Interviewer: A tryptophan sits in a loop at this site, between an isoleucine and a proline, with helices alongside. The target is a predicted nucleic acid-binding protein with a PIN domain, from Desulfallaceae.

Its sequence is: MDSGAVFALLCRSDKNHAPALAGLRKLQKQRALPVLTNYLLAETHALLSARLGPDAARMWVRHNIWPVERATEEDEKRAREILLSGRGGDCTFTDAVSFAVMERLGVDTAFTFDENFARYGFNTAETV

The starting minibinder, 63 residues long, is: QKYKISEKDMDLFTKYFQLRNRGRLKGDKKTVKFAIKKIKKLMKKNGIDMPFDDFVYMFALQN

Modelled complex:
């Protein structure tokens, strides 16, 4: 689950709000468990703080129920390789860390609206 | 939202949902069962009568 998907779930006026709700409901019916990285946790807090204010960002962090996978040193080395090779396209470093963690865990599906995940070779929740 | 839940009980819900989800990742069925039992007890205490899976969804949306 990436920061844009979290924002879409929380912001009713966002164009991706309805698709994000539908995607999360679909994951619930499939009994799929969303997972974040520690990089995504930090990026999501910063995005929510900027767009919805610091109180909303703090409440999200306080009550987040989804597991947070800590990126390893090897994940970060792999993420750097992904970023510098261009295999992630113009992905951010946070995206590259997510790709590395997903490779390590054998996760093939991402909950995201970012097409860089599909370009890298993952299924996206909105297409499942 | 529809329910007035104290911050203490919100923190307890969060704790047990996190425990349930960690148990699911590890395949720890005993931990998952324990966490669900605690969540259902908290739901009853707070007058929440919706199905468990629907409440997980609503809580995740911070409603």
């Amino acid at each position: 689950m990436d920061s844009g998907a979290v924002f879409a779930l929380l912001c009713r006026s966002d164009k991706n709000h309805a698709p994000a709700l539908a995607g999360l409901r679909k994951l619930q019916k499939q009994r799929a468990l969303p997972v974040l990285t520690n990089y995504l946790l930090a990026e999501t807090h910063a995005l929510l703080s900027a767009r919805l204010g610091p109180d909303a960002a703090r409440m999200w962090v306080r009550h987040n129920i989804w597991p947070v996978e800590r990126a390893t040193e090897e994940d970060e080395k792999r993420a750097r390789e992904i970023l510098l090779s261009g295999r992630g396209g113009d992905c951010t470093f946070t995206d590259a860390v997510s790709f590395a963690v997903m490779e390590r865990l054998g996760v093939d599906t991402a909950f995201t609206f970012d097409e860089n995940f599909a370009r890298y070779g993952f299924n996206t929740a909105e297409t499942v | 939202q529809k329910y007035k839940i104290s911050e203490k009980d919100m923190d307890l819900f969060t704790k047990y949902f996190q425990l349930r989800n960690r148990g699911r990742l590890k395949g720890d069925k005993k931990t998952v069962k324990f966490a669900i039992k605690k969540i259902k007890k908290l739901m009853k205490k707070n007058g929440i009568d919706m199905p468990f899976d629907d409440f997980v969804y609503m809580f995740a949306l911070q409603n």

How do they meet?

Designer: The binder's first helix runs past the target's Arg62, His63 and the loop around Trp66, while its third helix reaches the target's Leu24, Arg25 and Gln28. Every structure and binding effect here comes from computation, not laboratory measurement. Each variant is compared with the reference, the best design so far, and edits are always to the binder.

Interviewer: Take Asp53Glu with Ala60Leu, in the third helix. Asp53's backbone hydrogen-bonds to target Gln28, and Ala60 rests on target Trp66. How does this variant rank?

Designer: Below the reference in predicted binding. Glu53 adds contacts with Gln28, and Leu60 reaches target Ile65 as well as Trp66. These gains don't explain the decline.

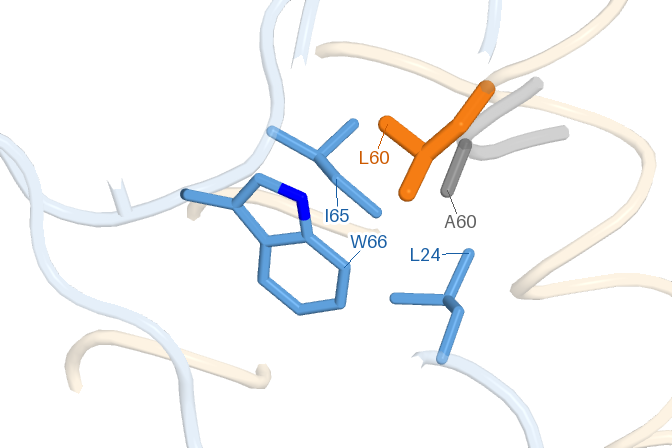
Ala60Leu near target Ile65 and Trp66, with the old side chain gray, the new one orange and target residues blue. These views use one predicted model apiece and draw its polar contacts as dashes; the text counts only contacts that most of the models share.

Interviewer: In the first helix, Met10 lies against target His63, while Gln18 touches target Ile65 and hydrogen-bonds to the backbone of target Asn64. Do Met10Lys and Gln18Arg make a better or worse binder?

Designer: A better one, as modelled, and it becomes the reference. Lys10 still meets His63. Arg18 keeps both contacts and adds bonds to the backbone of target Val61 and Arg62. Arginine's several donors plausibly suit carbonyls at a helix end, though neither edit is isolated.

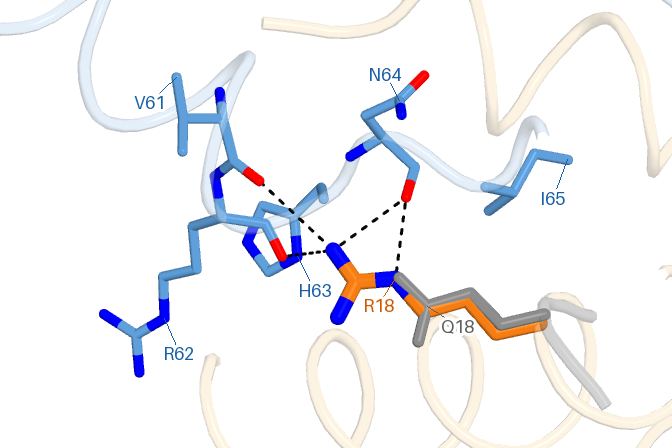
Gln18Arg beside target Val61, Arg62 and Asn64.

Interviewer: Asp11 forms a salt bridge with target Arg62, and Arg18 holds those backbone bonds. Would Asp11Glu with Arg18Gln bind less well?

Designer: Yes, less well by prediction. Glu11 preserves the bridge, but Gln18 bonds only to target Asn64. That points toward arginine's value, although the longer acid may also cost something.

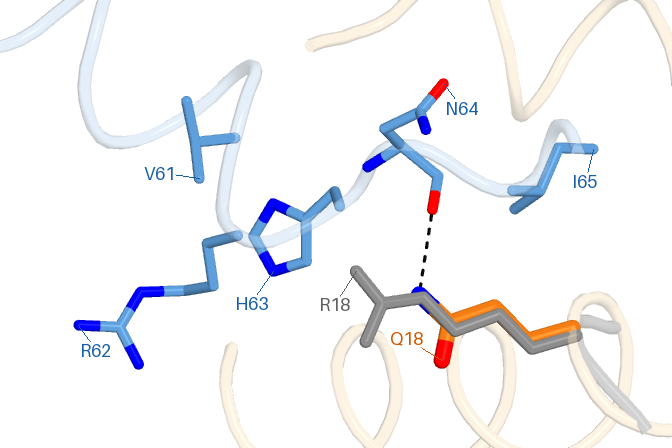
Arg18Gln beside target Val61, Arg62 and Asn64.

Interviewer: Asp54, in the third helix, hydrogen-bonds to target Gln28. Is Asp54Glu predicted to bind more strongly?

Designer: No, more weakly. Glu54 only grazes Gln28. The charge is unchanged, so the extra length probably misplaces the carboxylate.

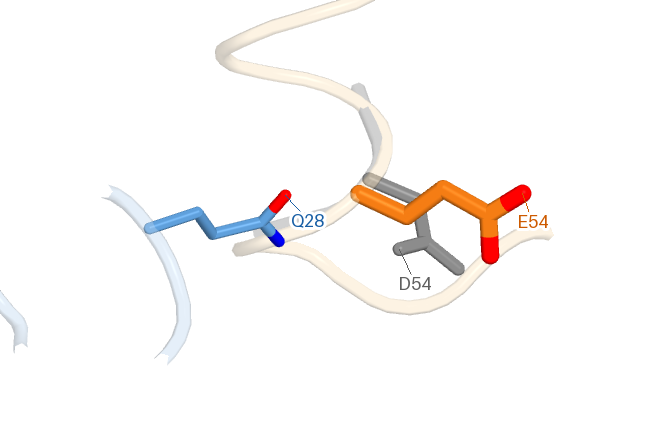
Asp54Glu near target Gln28.

Interviewer: Now pair Asp54Glu with Asn21Ser. Besides Asp54's bond to target Gln28, this affects Asn21's fit against target Leu33 and Pro67 and its bond to the target's Ile65 backbone. Does the variant outperform the reference?

Designer: No, it is predicted to underperform badly. Ser21 keeps the bond and Pro67 but loses Leu33, and Glu54 has no lasting contact. The drop exceeds that of Asp54Glu alone, suggesting serine is too small here.

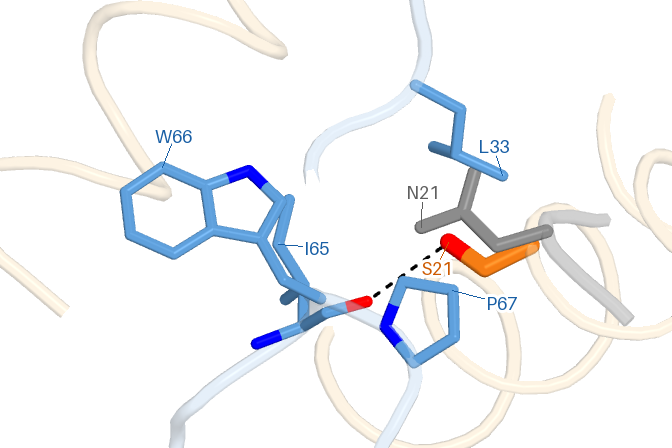
Asn21Ser among target Leu33, Ile65 and Pro67.

Interviewer: Glu7 and Asp11 both form salt bridges with target Arg62. Where does Glu7Tyr with Asp11Ser rank?

Designer: Far below the reference, in the prediction. Tyr7 lies against Arg62 and hydrogen-bonds to it, while Ser11 just brushes target His63. Neutral groups seem a poor substitute for two acids around an arginine.

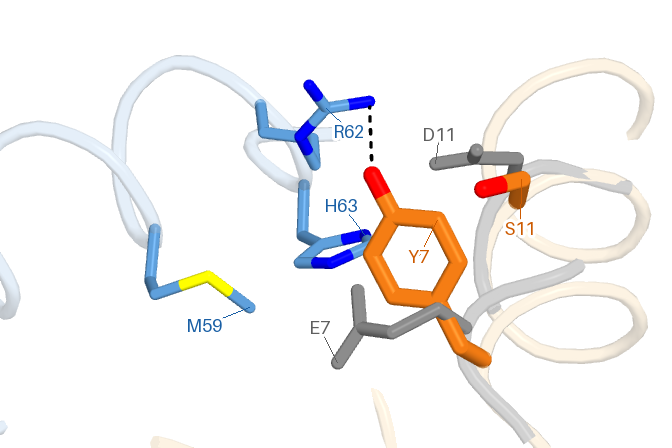
Glu7Tyr and Asp11Ser near target Arg62 and His63.

Interviewer: Phe17 leans on target Ile65, and Asp54 bonds to target Gln28. Is the binder better or worse with Phe17Met and Asp54Tyr?

Designer: Much worse, as computed. No reliable binding arrangement emerges, so there are no contacts to read. A bulky ring replacing the short acid is one suspect, but methionine could contribute.

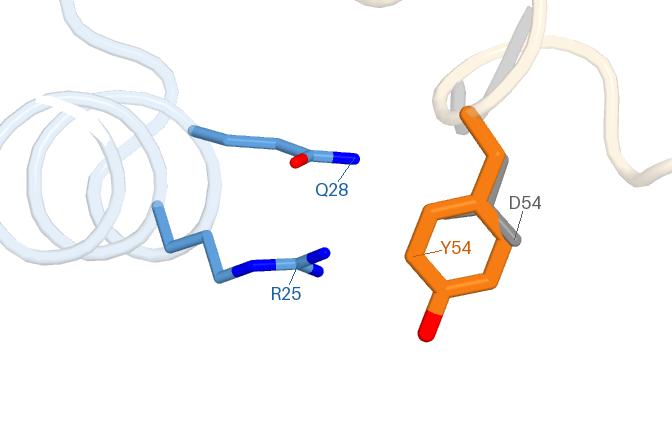
Asp54Tyr overlaid on the earlier design's pose, near target Arg25 and Gln28.

Interviewer: Lys10 touches target His63, and Asn21 sits against the target's Leu33, Ile65 and Pro67. Would Lys10Arg with Asn21Lys bind less well?

Designer: Yes, far less well by prediction, and its placement is uncertain. A long, charged lysine may fit poorly against that largely nonpolar patch, though the two edits can't be separated.

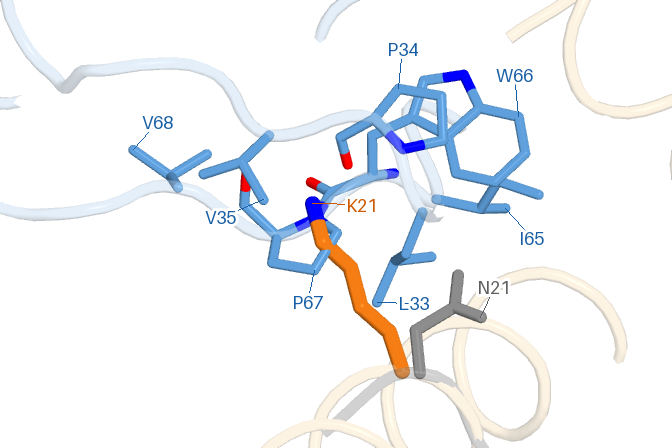
Asn21Lys overlaid on the earlier design's pose, near target Leu33, Ile65 and Pro67.

Interviewer: Consider Phe17Leu with Met58Phe. Phe17 contacts target Ile65, while Met58, in the third helix, has no consistent target partner. Is predicted binding stronger?

Designer: Yes, it appears stronger, and both edits enter the reference. Leu17 still meets Ile65, and Phe58 has no consistent partner either. The contacts leave the gain unexplained.

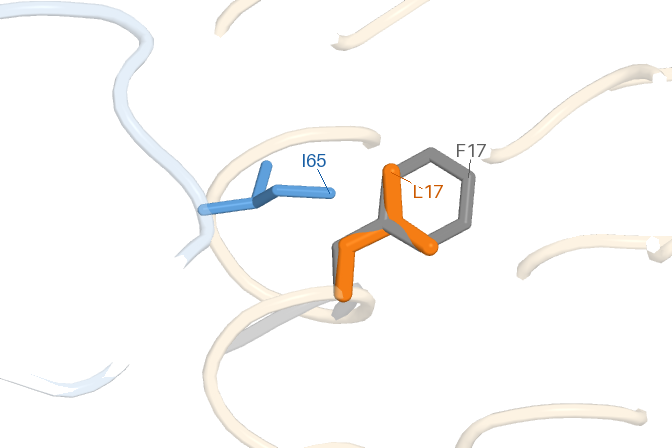
Phe17Leu beside target Ile65.

Interviewer: Thr14, in the first helix, touches target His63 and hydrogen-bonds to it. Does Thr14Ser outperform the reference?

Designer: No, it underperforms in the prediction. Ser14 keeps the touch without the bond, and the binder's Arg18 loses its bond to target Val61. Threonine's methyl may help orient the hydroxyl.

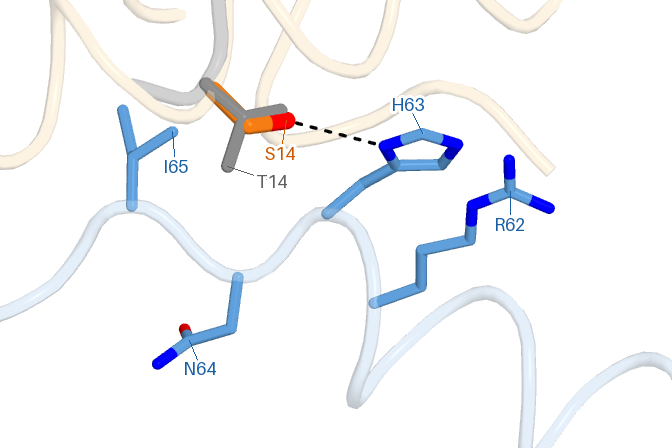
Thr14Ser beside target His63.

Interviewer: Lys10 lies against target His63. How does the charge reversal Lys10Asp rank?

Designer: Below the reference, as modelled, even though Asp10 stays against His63 and gains a hydrogen bond to it. Perhaps another acid near the binder's Glu7 and Asp11 strains the helix; the contacts offer no explanation.

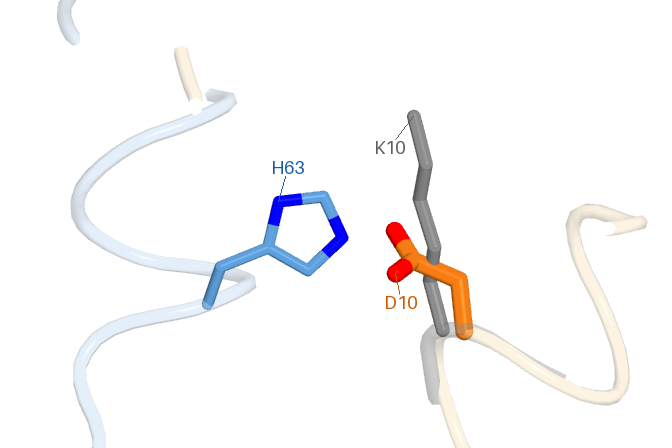
Lys10Asp beside target His63.

Interviewer: The binder's Leu25 covers target Leu33 and Pro67. Its Tyr57 touches target Leu24 and bonds to the backbone of target Leu21. Better or worse with Leu25Trp and Tyr57Asp?

Designer: Worse, by prediction. Trp25 keeps both partners, adds target Val35 and Leu105, and hydrogen-bonds to target Glu69. Asp57, however, hardly reaches the target. Losing the tyrosine ring may outweigh whatever tryptophan offers.

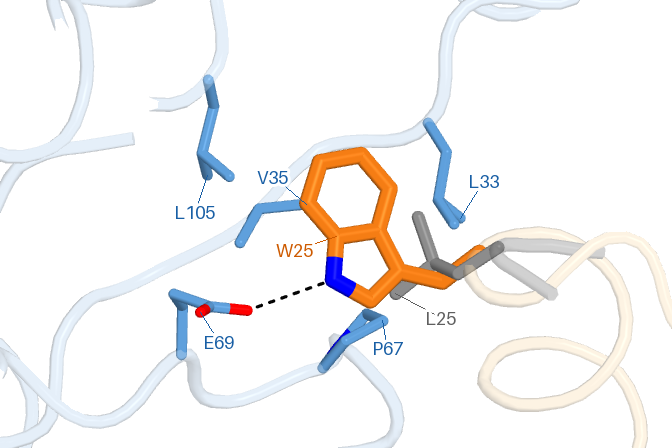
Leu25Trp among target Leu33, Val35, Pro67, Glu69 and Leu105.

Interviewer: With the binder's Leu25 still on target Leu33 and Pro67, would Leu25Lys alone bind less well?

Designer: Yes, far less well as computed, with no trustworthy pose. That patch probably needs nonpolar cover, which a flexible, charged side chain supplies poorly.

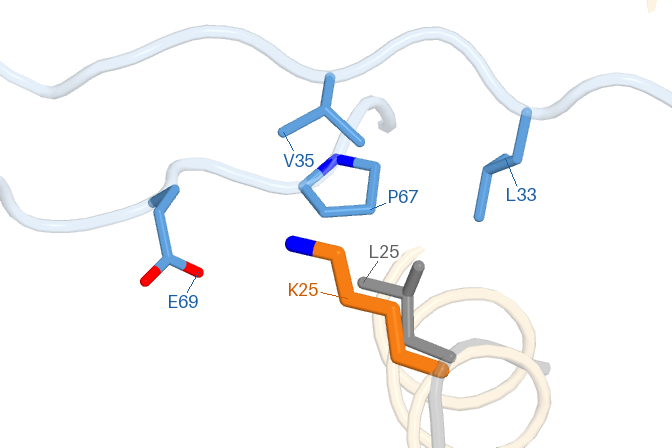
Leu25Lys overlaid on the earlier design's pose, near target Leu33 and Pro67.

Interviewer: The binder's Gln62, in the third helix, only skims target Leu10. Is Gln62Leu predicted to bind more strongly?

Designer: Yes, more strongly, making it the reference. Leu62 has no stable target contact, so the effect looks indirect. The binder's Asn21, Asp54 and Tyr57 gain contacts with target Trp66, Gln28 and Leu27 respectively, while its Asp53 and Ala60 lose theirs. The helix may settle differently.

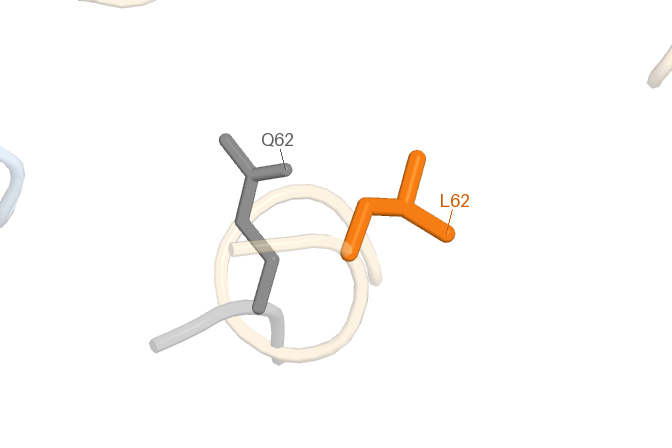
Gln62Leu, with no target residue close enough to be drawn.

Interviewer: The binder's Arg24 touches target Leu33 and bonds to the backbone of target Arg31. Phe58 now rests on target Leu24 and Arg25. Does Arg24Gly with Phe58Leu outperform the reference?

Designer: No, it falls far short in the prediction. Neither replacement keeps a regular target contact. Both are smaller, and glycine may also loosen the first helix, so either could be responsible.

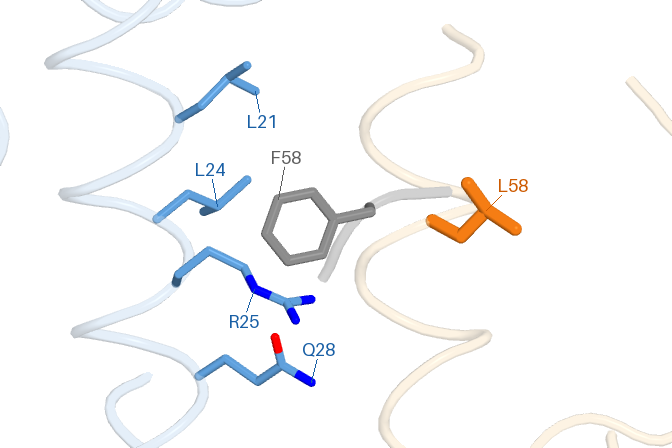
Phe58Leu near target Leu24 and Arg25.

Interviewer: Asp11 pairs with target Arg62. Asn21 touches target Leu33, Trp66 and Pro67 and bonds to the target's Ile65 backbone. Where does Asp11Gln with Asn21Trp rank?

Designer: Far below the reference in modelled binding. Gln11 loses the salt bridge. Trp21 spreads onto target Pro34 and Ile65 but gives up the backbone bond. Broader packing apparently cannot repay the lost polar contacts.

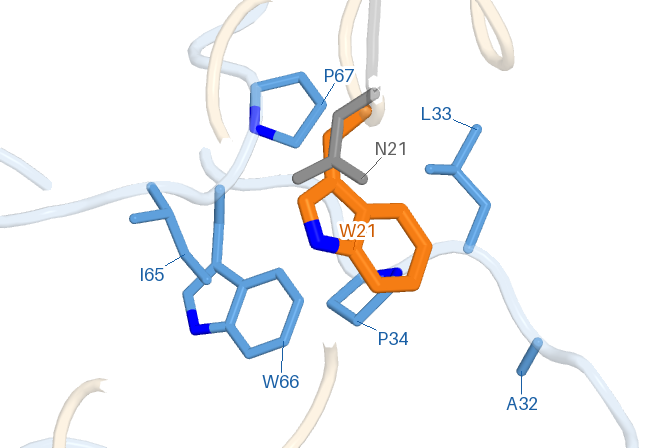
Asn21Trp among target Leu33, Pro34, Ile65, Trp66 and Pro67.

Interviewer: Phe58 sits on target Leu24 and Arg25, and Ala60 just grazes target Leu10. Do Phe58Pro and Ala60Pro give a better or worse binder?

Designer: A much worse one, as predicted. Neither proline holds a target contact, and the binder shifts position. Proline lacks the amide hydrogen that helices rely on, so the third helix probably distorts.

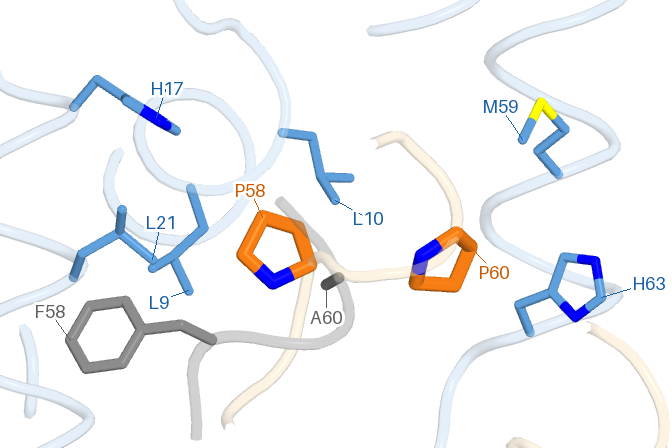
Phe58Pro and Ala60Pro near target Leu10 and Leu21, with the old binder laid onto the new pose.

Interviewer: Asp54 now makes a salt bridge with target Arg25 alongside its bond to target Gln28. Would Asp54Leu bind less well?

Designer: Yes, far less well by prediction, with no dependable pose. Leucine can make neither interaction. Together with the glutamate and tyrosine variants, this suggests that both charge and short reach matter.

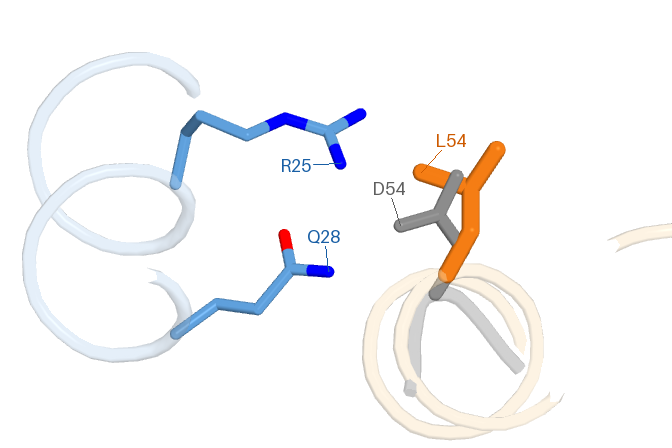
Asp54Leu overlaid on the earlier design's pose, near target Arg25 and Gln28.

Interviewer: Arg18 bonds to the target backbone at Val61, Arg62 and Asn64 and touches Ile65, while Phe58 meets target Leu24 and Arg25. Is Arg18Ala with Phe58Tyr predicted to bind more strongly?

Designer: No, it appears far weaker. Ala18 makes none of those bonds and scarcely reaches Ile65, and Tyr58 has no settled contact. The missing arginine is a likely cause, though tyrosine may add to it.

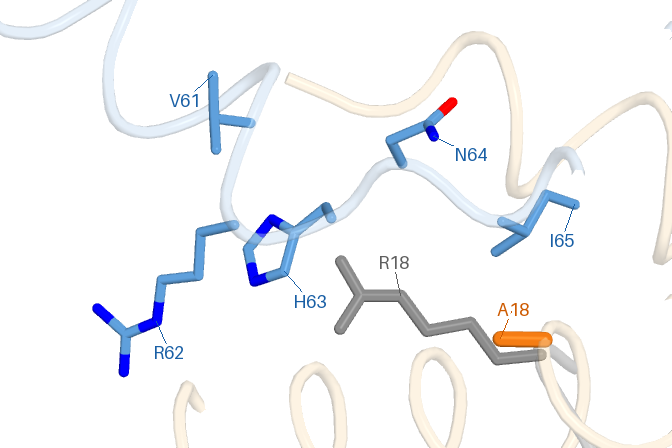
Arg18Ala near target Val61, Arg62, Asn64 and Ile65.

Interviewer: Which design is best overall?

Designer: The one carrying Met10Lys, Phe17Leu, Gln18Arg, Met58Phe and Gln62Leu. It is predicted to bind far better than the start, with a confidently modelled interface.

Its sequence is: QKYKISEKDKDLFTKYLRLRNRGRLKGDKKTVKFAIKKIKKLMKKNGIDMPFDDFVYFFALLN

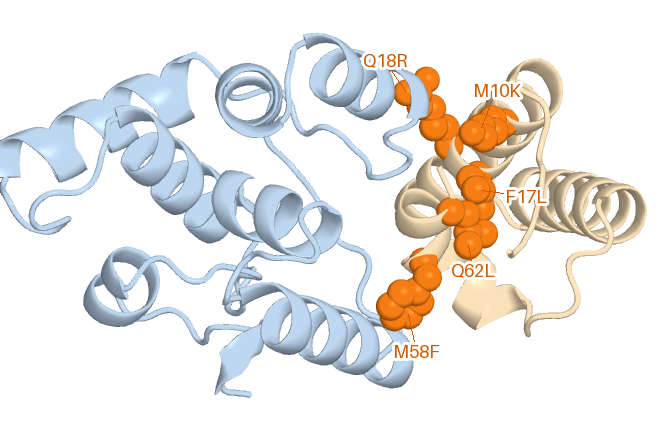
The final complex, with the target pale blue, the binder pale orange and side chains that differ from the start as orange spheres.

Interviewer: What does this target want from a binder?

Designer: On the binder's first helix, the predictions favor acids at 7 and 11 around target Arg62, threonine at 14 against target His63, and arginine at 18 reaching the target backbone. Along the target's loop, they favor leucine at 17, asparagine at 21 for both packing and a backbone bond, arginine at 24, and nonpolar cover at 25.

On the third helix, they favor a short acid at 54 facing target Arg25 and Gln28, aromatic rings at 57 and 58 against target Leu24, and leucine at 62, which seems to act indirectly. Several of these preferences rest on paired edits and are less certain.

They disfavor lysine at 25, an acid at 10, prolines in the third helix, and trading well-placed polar groups for bulk. Extra contacts alone do not ensure better predicted binding.